Editing a minibinder against Staphylococcus edaphicus methylated-DNA--[protein]-cysteine S-methyltransferase

Target sequence: MKKVYYDHFIYQGKAIYVYVSDNGLVFVSSLDEPNEIHMYIHNIDIVQNNAKTSYFINSIKAYLNHGQVCQNIELDLGDATDFQKRVWRTLLTVPYGNTATYTEIAQHINQPTAVRAVANAIGKNPFLIVVPCHKIIGKNGDLRGFRAGLTLKQHLLNLEHNSTTNSSAV

Starting binder: NFLDNMPDDEDLREEYQRLGLKALNKILEKVSGERAYKIFDKASEYLRENIGKISEEEFSKYVDELLQ

Predicted structure:
Amino acid sequence: MKKVYYDHFIYQGKAIYVYVSDNGLVFVSSLDEPNEIHMYIHNIDIVQNNAKTSYFINSIKAYLNHGQVCQNIELDLGDATDFQKRVWRTLLTVPYGNTATYTEIAQHINQPTAVRAVANAIGKNPFLIVVPCHKIIGKNGDLRGFRAGLTLKQHLLNLEHNSTTNSSAV
Amino acid sequence: NFLDNMPDDEDLREEYQRLGLKALNKILEKVSGERAYKIFDKASEYLRENIGKISEEEFSKYVDELLQ
């Protein structure tokens, strides 16, 4: 049974749960969803531990509150396939404040016909916010989907667009 | 197992995830440990086989039956 440490923080009245192992970030929850990890990862022993999680939580909070890029976050990729790893790493290359389409991601990994598989891998992203699946949208600007809901997706997009002019005062 | 059953179709995948989470929360309100996982696995399999063909109410009733 894998040891997983967690803690949470409050963002605009909602809890975000952050889970780490000795190998890095394991999972970031949807708003107010403390059980959600069990849909994605099995056979884990979950223990609350601020010291193990504080670095990861502080990085996510800096992004949410100050528009700082989540860089140098070690990811525990677990049983992720090579294809999933390639897709998620490509998401990390989308510049702050920018978006990309699912087709553009498929092109970047040199598999331009694999758009459905790319969308599937994006939908299985366990690292919300840190691996920025919220930046991937439809050609017409359609948000399509997001595990934590389209309101948060739009909020994250607005945050990145306006961070230099909006400041964390909002 | 839940992830292994996830549909390829984007609209069905989103509904599967949403209904799966509702089922998990309901299950964990009543049971814990290995039994909760066994019930969730059954619910996930049923959901995969029927996603796009059943209502949220029908699925909720199936989960209730598993919890009896």
């Amino acid at each position: 049974m894998k040891k997983v440490y967690y803690d949470h923080f409050i963002y605009q009245g909602k809890a975000i749960y952050v889970y780490v192992s000795d190998n890095g970030l394991v999972f970031v929850s949807s708003l107010d969803e403390p059980n959600e990890i069990h849909m994605y990862i099995h056979n884990i022993d979950i223990v609350q531990n601020n010291a193990k999680t504080s670095y990861f939580i502080n990085s996510i909070k800096a992004y949410l509150n100050h528009g700082q890029v989540c860089q140098n976050i070690e990811l525990d990729l677990g049983d992720a396939t090579d294809f999933q790893k390639r897709v998620w790493r490509t998401l990390l290359t989308v510049p702050y404040g920018n978006t990309a389409t699912y087709t553009e991601i498929a092109q970047h990994i040199n598999q331009p016909t694999a758009v459905r598989a790319v969308a599937n891998a994006i939908g299985k992203n366990p690292f919300l916010i840190v691996v920025p699946c919220h930046k991937i949208i439809g050609k017409n600007g359609d948000l399509r989907g997001f595990r934590a809901g389209l309101t948060l997706k739009q909020h994250l997009l607005n945050l990145e667009h306006n961070s230099t002019t909006n400041s964390s005062a909002v | 197992n839940f992830l292994d059953n996830m549909p390829d179709d984007e609209d069905l995948r989103e509904e599967y995830q949403r209904l799966g989470l509702k089922a998990l929360n309901k299950i964990l309100e009543k049971v814990s440990g290995e039994r909760a996982y066994k019930i969730f696995d059954k619910a996930s399999e049923y959901l995969r086989e029927n996603i796009g063909k059943i209502s949220e109410e029908e699925f909720s009733k199936y989960v209730d039956e598993l919890l009896q």

The complexes were modelled and the binding outcomes predicted from them, so nothing here was measured.

1. The first candidate was Leu28→Phe in the binder's first helix, where leucine rested against target Asn35. The variant was predicted to bind about as tightly as the starting binder, which stayed the working design. The ring reached target His38 instead, while binder Met6, Gln17 and Leu24 each lost a contact.

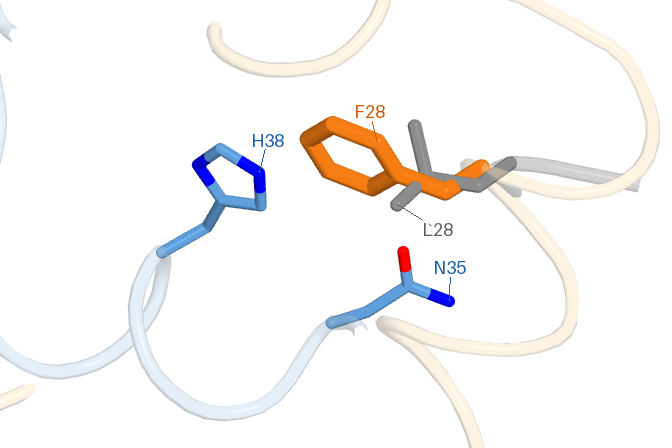
Leu28→Phe beside target Asn35 and His38, with the old side chain gray, the new one orange and target residues blue. Only one of the repeated predictions is pictured each time, with dashes for its possible hydrogen bonds; the discussion ignores those that don't recur across predictions.

2. Met6→Phe changed a residue in the binder's N-terminal loop that lay against target Lys124. Predicted binding was far looser, and the edit was dropped. No reliable pose emerged, so any reason is a guess, but a rigid ring may not fit where flexible methionine did.

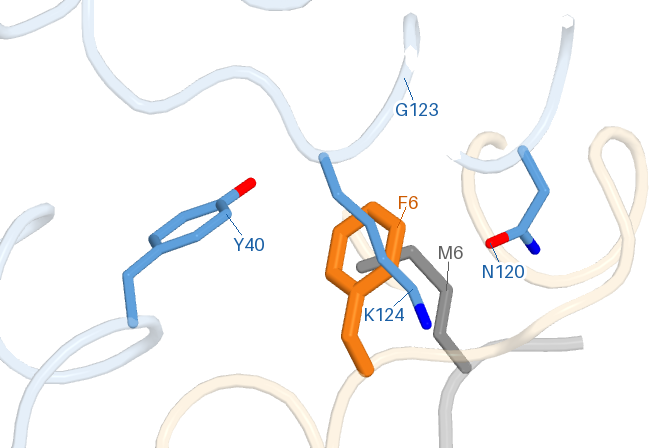
Met6→Phe laid onto the earlier pose, with target Tyr40, Asn120, Gly123 and Lys124.

3. Phe2→Leu altered the same loop, where phenylalanine touched target Met39. With this edit, predicted binding declined sharply, so Phe2 stayed. The variant could not be placed with confidence. Aromatic rings pair well with methionine, and the smaller leucine may have covered it too poorly.

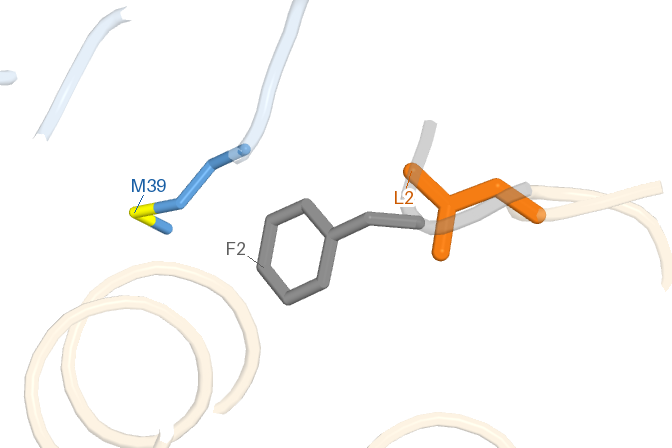
Phe2→Leu laid onto the earlier pose, with target Met39.

4. Glu14→Gln removed a charge from a first-helix residue that only grazed target Arg144 and Gly145. The modelled complex was tighter, and this candidate became the working design. Glutamine settled against Gly145. A neutral amide probably sits more comfortably beside exposed backbone than a carboxylate, which is costly to strip of water.

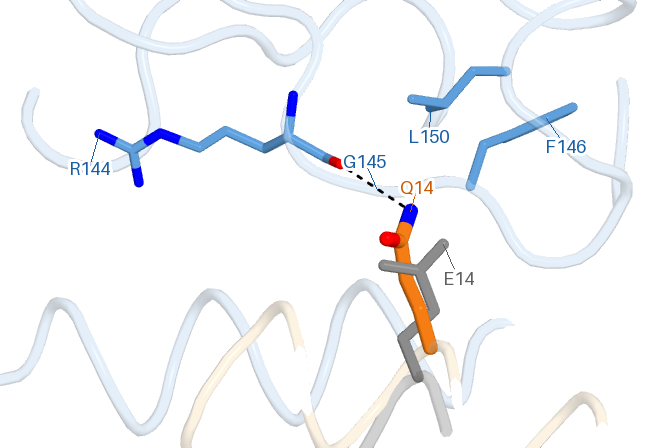
Glu14→Gln with target Arg144, Gly145, Phe146 and Leu150.

5. Leu28→Phe was tried on the Gln14 background, where leucine still touched target Asn35. The candidate was expected to bind much like the working design and was not kept. Phenylalanine contacted both Asn35 and His38 of the target, suggesting room for a ring but little reward for one.

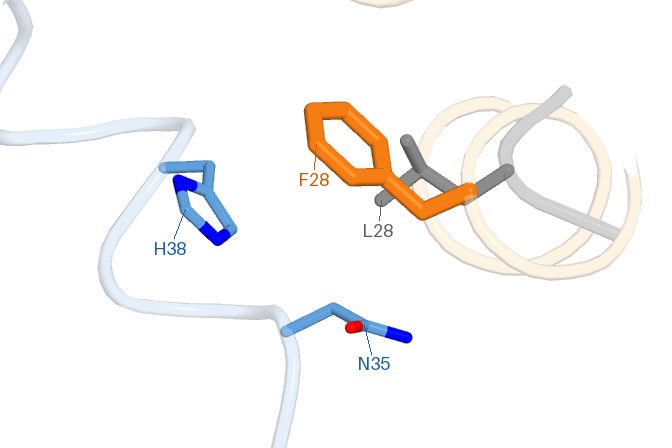
Leu28→Phe on the Gln14 background, with target Asn35 and His38.

6. Met6→Phe also returned on this background, replacing the methionine that leaned on target Lys124. Computed binding fell steeply, and the edit was discarded. Again there was no trustworthy pose, so Gln14 had apparently done nothing to accommodate the ring.

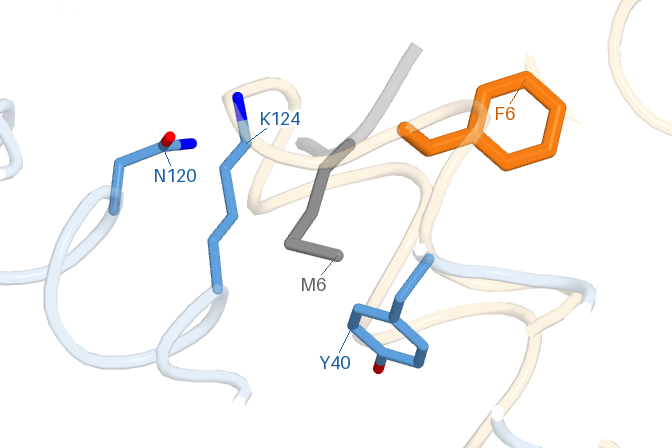
Met6→Phe laid onto the working design's pose, with target Tyr40, Asn120 and Lys124.

7. Phe40→Asp edited the binder's second helix, where the ring lay against target Met39. The variant was predicted to bind far less tightly and was set aside. Its placement was uncertain. A short, charged side chain is a poor partner for methionine, and it may also have disturbed the binder's own packing.

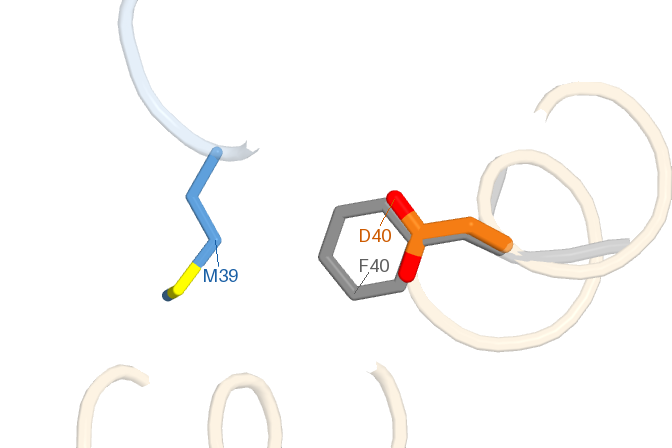
Phe40→Asp laid onto the earlier pose, with target Met39.

8. Arg13→Met replaced a first-helix arginine that brushed target Arg116, Ala119 and Asn120. Predicted binding was tighter, and the edit joined Gln14 in the working design. Methionine nestled against target Asn120 and Gly123. The backbone of binder Pro7 gained a hydrogen bond to Asn120, and binder Glu10 reached target Ala119, though it lost a hydrogen bond to the Gly145 backbone. Binder Leu24 also slipped off target His38. Removing a positive charge near Arg116 plausibly let this region sit closer.

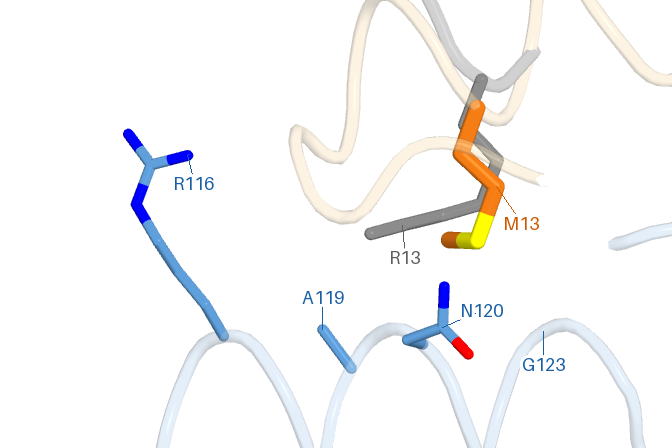
Arg13→Met with target Arg116, Ala119, Asn120 and Gly123.

9. Leu24→Tyr enlarged a first-helix residue that touched target Asn35 and Met39. With tyrosine there, modelled binding improved, and the edit was carried forward. The ring kept both contacts and added target His38, probably because its broad face covered more of that helix. Binder Phe2, Asp8 and Tyr37 picked up target Tyr40, Asn120 and His42, respectively, while binder Asn25 lost its hydrogen bond to target Asn35.

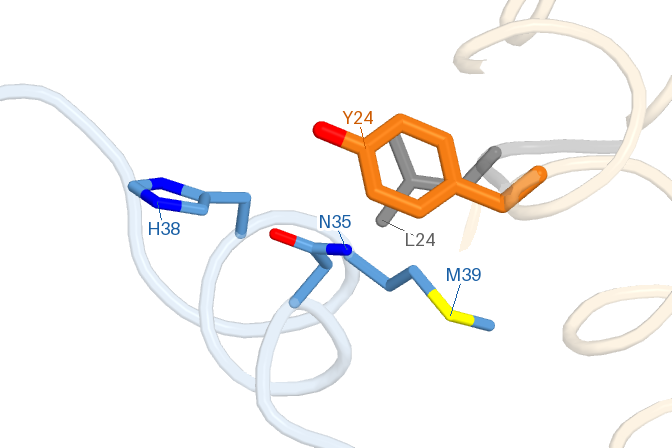
Leu24→Tyr with target Asn35, His38 and Met39.

10. Phe40→His put a different ring at the binder position facing target Met39. The complex was predicted to be much weaker, so phenylalanine remained. Histidine made no consistent target contact, and the pose shifted. Binder Leu3 left target Lys124, and binder Glu10 lost target Ala119 and its salt bridge to Arg144. Together with the aspartate result, this suggested a need for a large nonpolar side chain.

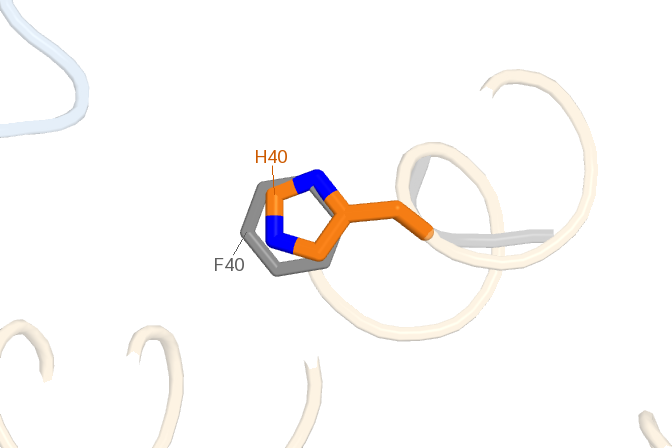
Phe40→His with the old binder laid onto the new pose, and no target residue close enough to be drawn.

11. Asn25→Ala trimmed a first-helix side chain that hydrogen-bonded to target Glu33. Expected binding was far looser, and the edit was not kept. Alanine had no lasting contact with the target, although binder Met6 gained one with target Tyr40. A methyl group cannot donate a hydrogen bond, so the link to Glu33 was probably an important anchor.

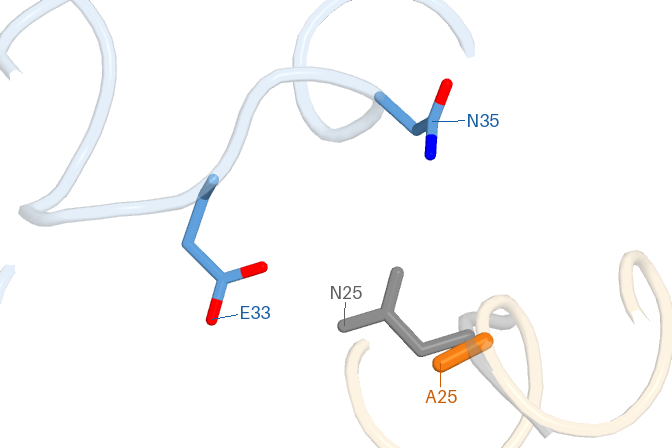
Asn25→Ala with target Glu33 and Asn35.

12. Leu3→Phe enlarged a binder loop residue lying against target Tyr40 and Lys124. Predicted binding declined, and leucine stayed. Phenylalanine kept both contacts and added a hydrogen bond from its backbone to Lys124, while binder Met13 gained contact with target Asn120 and binder Asp8 lost it. These contacts do not readily explain the decline.

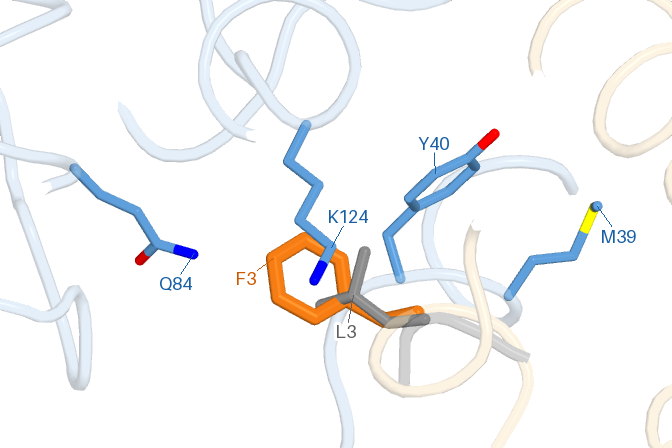
Leu3→Phe with target Met39, Tyr40, Gln84 and Lys124.

13. Asp11→Glu lengthened a first-helix residue that formed a salt bridge with target Arg144. The variant was computed to bind about as tightly as the working design, which kept aspartate. Glutamate only skimmed Arg144, and binder Asp8 lost contact with target Asn120. The bridge seemed dispensable, perhaps because binder Glu10 also paired with that arginine.

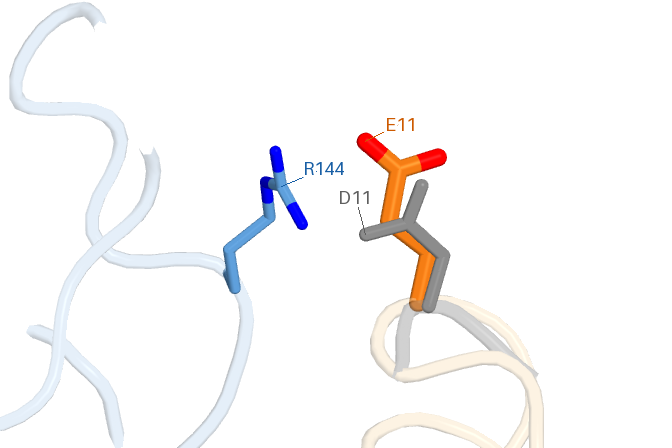
Asp11→Glu with target Arg144.

14. Met6→Gly removed the side chain that touched target Lys124, at a position whose backbone now hydrogen-bonded to target Asn120. Predicted binding was far weaker, and the edit was dropped. No dependable pose was found. Glycine may have both removed packing and loosened the loop. With phenylalanine also faring badly, the site appeared to favor methionine's particular size and shape.

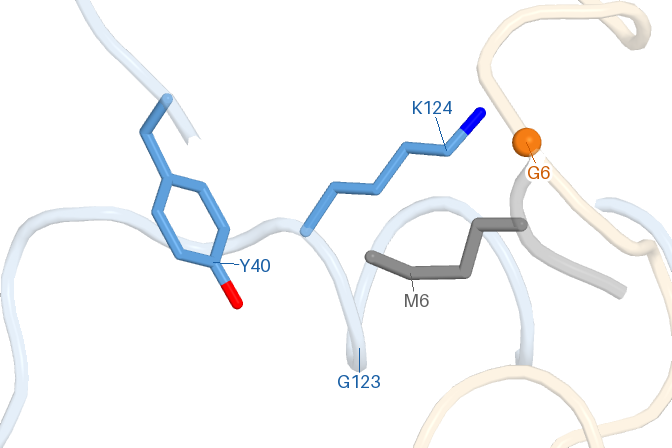
Met6→Gly with target Tyr40, Gly123 and Lys124.

15. Gln17→Leu changed a first-helix residue that hydrogen-bonded to target Tyr40 and the Gly123 backbone and rested on Arg147. Modelled binding dropped sharply, so glutamine stayed. Leucine made only glancing contact with target Met39, Tyr40 and Gly123. Binder Met6 now lay against target Asn120 and Gly123, but its backbone and that of Pro7 lost their hydrogen bonds to Asn120, and binder Phe2 left target Tyr40. Leucine probably left the amide's polar partners unsatisfied.

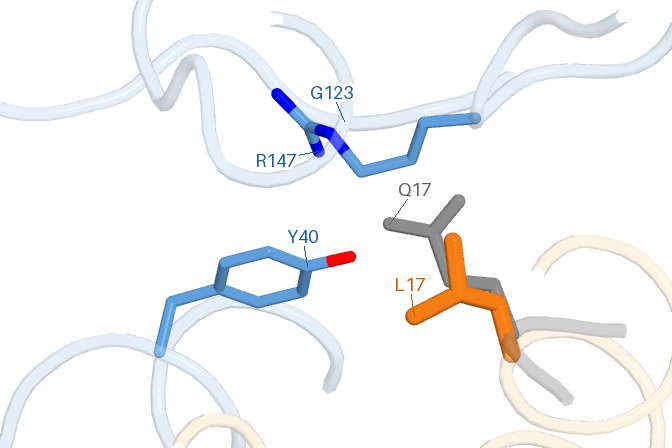
Gln17→Leu with target Tyr40, Gly123 and Arg147.

16. Gln17→Tyr replaced the same glutamine, with its bonds to target Tyr40 and Gly123 and its contact with Arg147. The variant was predicted to bind less tightly and was not adopted. Tyrosine hydrogen-bonded to target Glu36 and lay against Glu36, Met39, Tyr40 and Arg147. Binder Met13 moved from target Gly123 to Asn120 and binder Asn25 regained its bond to target Asn35, while binder Phe2 and Asp8 each lost a contact. The new interactions may explain why tyrosine cost less than leucine, but neither reproduced glutamine's two hydrogen bonds.

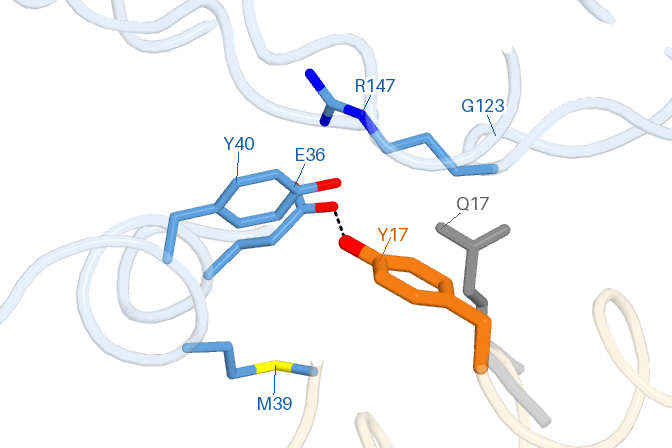
Gln17→Tyr with target Glu36, Met39, Tyr40, Gly123 and Arg147.

The best design overall was candidate 9, carrying Arg13→Met, Glu14→Gln and Leu24→Tyr. It had a confidently modelled interface and was predicted to bind far better than the starting binder.

Final binder: NFLDNMPDDEDLMQEYQRLGLKAYNKILEKVSGERAYKIFDKASEYLRENIGKISEEEFSKYVDELLQ

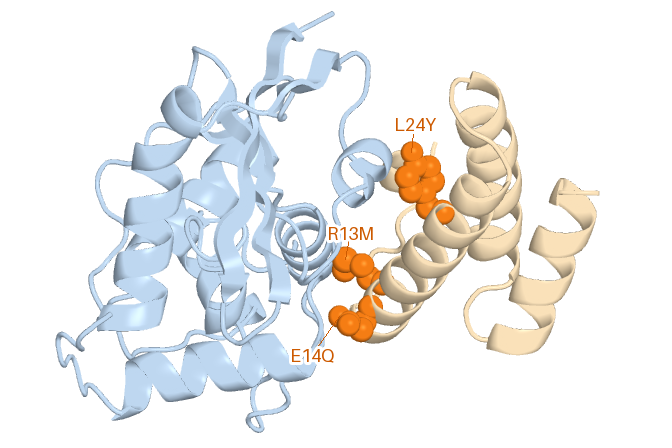
The final complex, with the target pale blue, the binder pale orange and side chains that differ from the start shown as orange spheres.

For this target, the predictions favored large nonpolar or aromatic side chains around its Met39 and the neighbouring helix surface, supplied by binder Phe2, Tyr24 and Phe40. Binder Leu21 and Tyr37 also contacted this helix but were never varied. Against target Lys124, they favored the flexible aliphatic side chains of binder Leu3 and Met6.

The key polar positions were binder Gln17, bridging target Tyr40 and the Gly123 backbone, and binder Asn25, bonding to target Glu33. Uncharged residues were preferred at binder positions 13 and 14, with methionine by target Gly123 and glutamine by Gly145 and the Phe146 backbone. Binder Glu10 and Asp11 paired with target Arg144, though position 11 tolerated glutamate, just as position 28 tolerated phenylalanine.

The predictions argued against phenylalanine at binder positions 3 and 6, glycine at 6, a smaller side chain at 2, polar replacements at 40, and removing the amides at 17 and 25.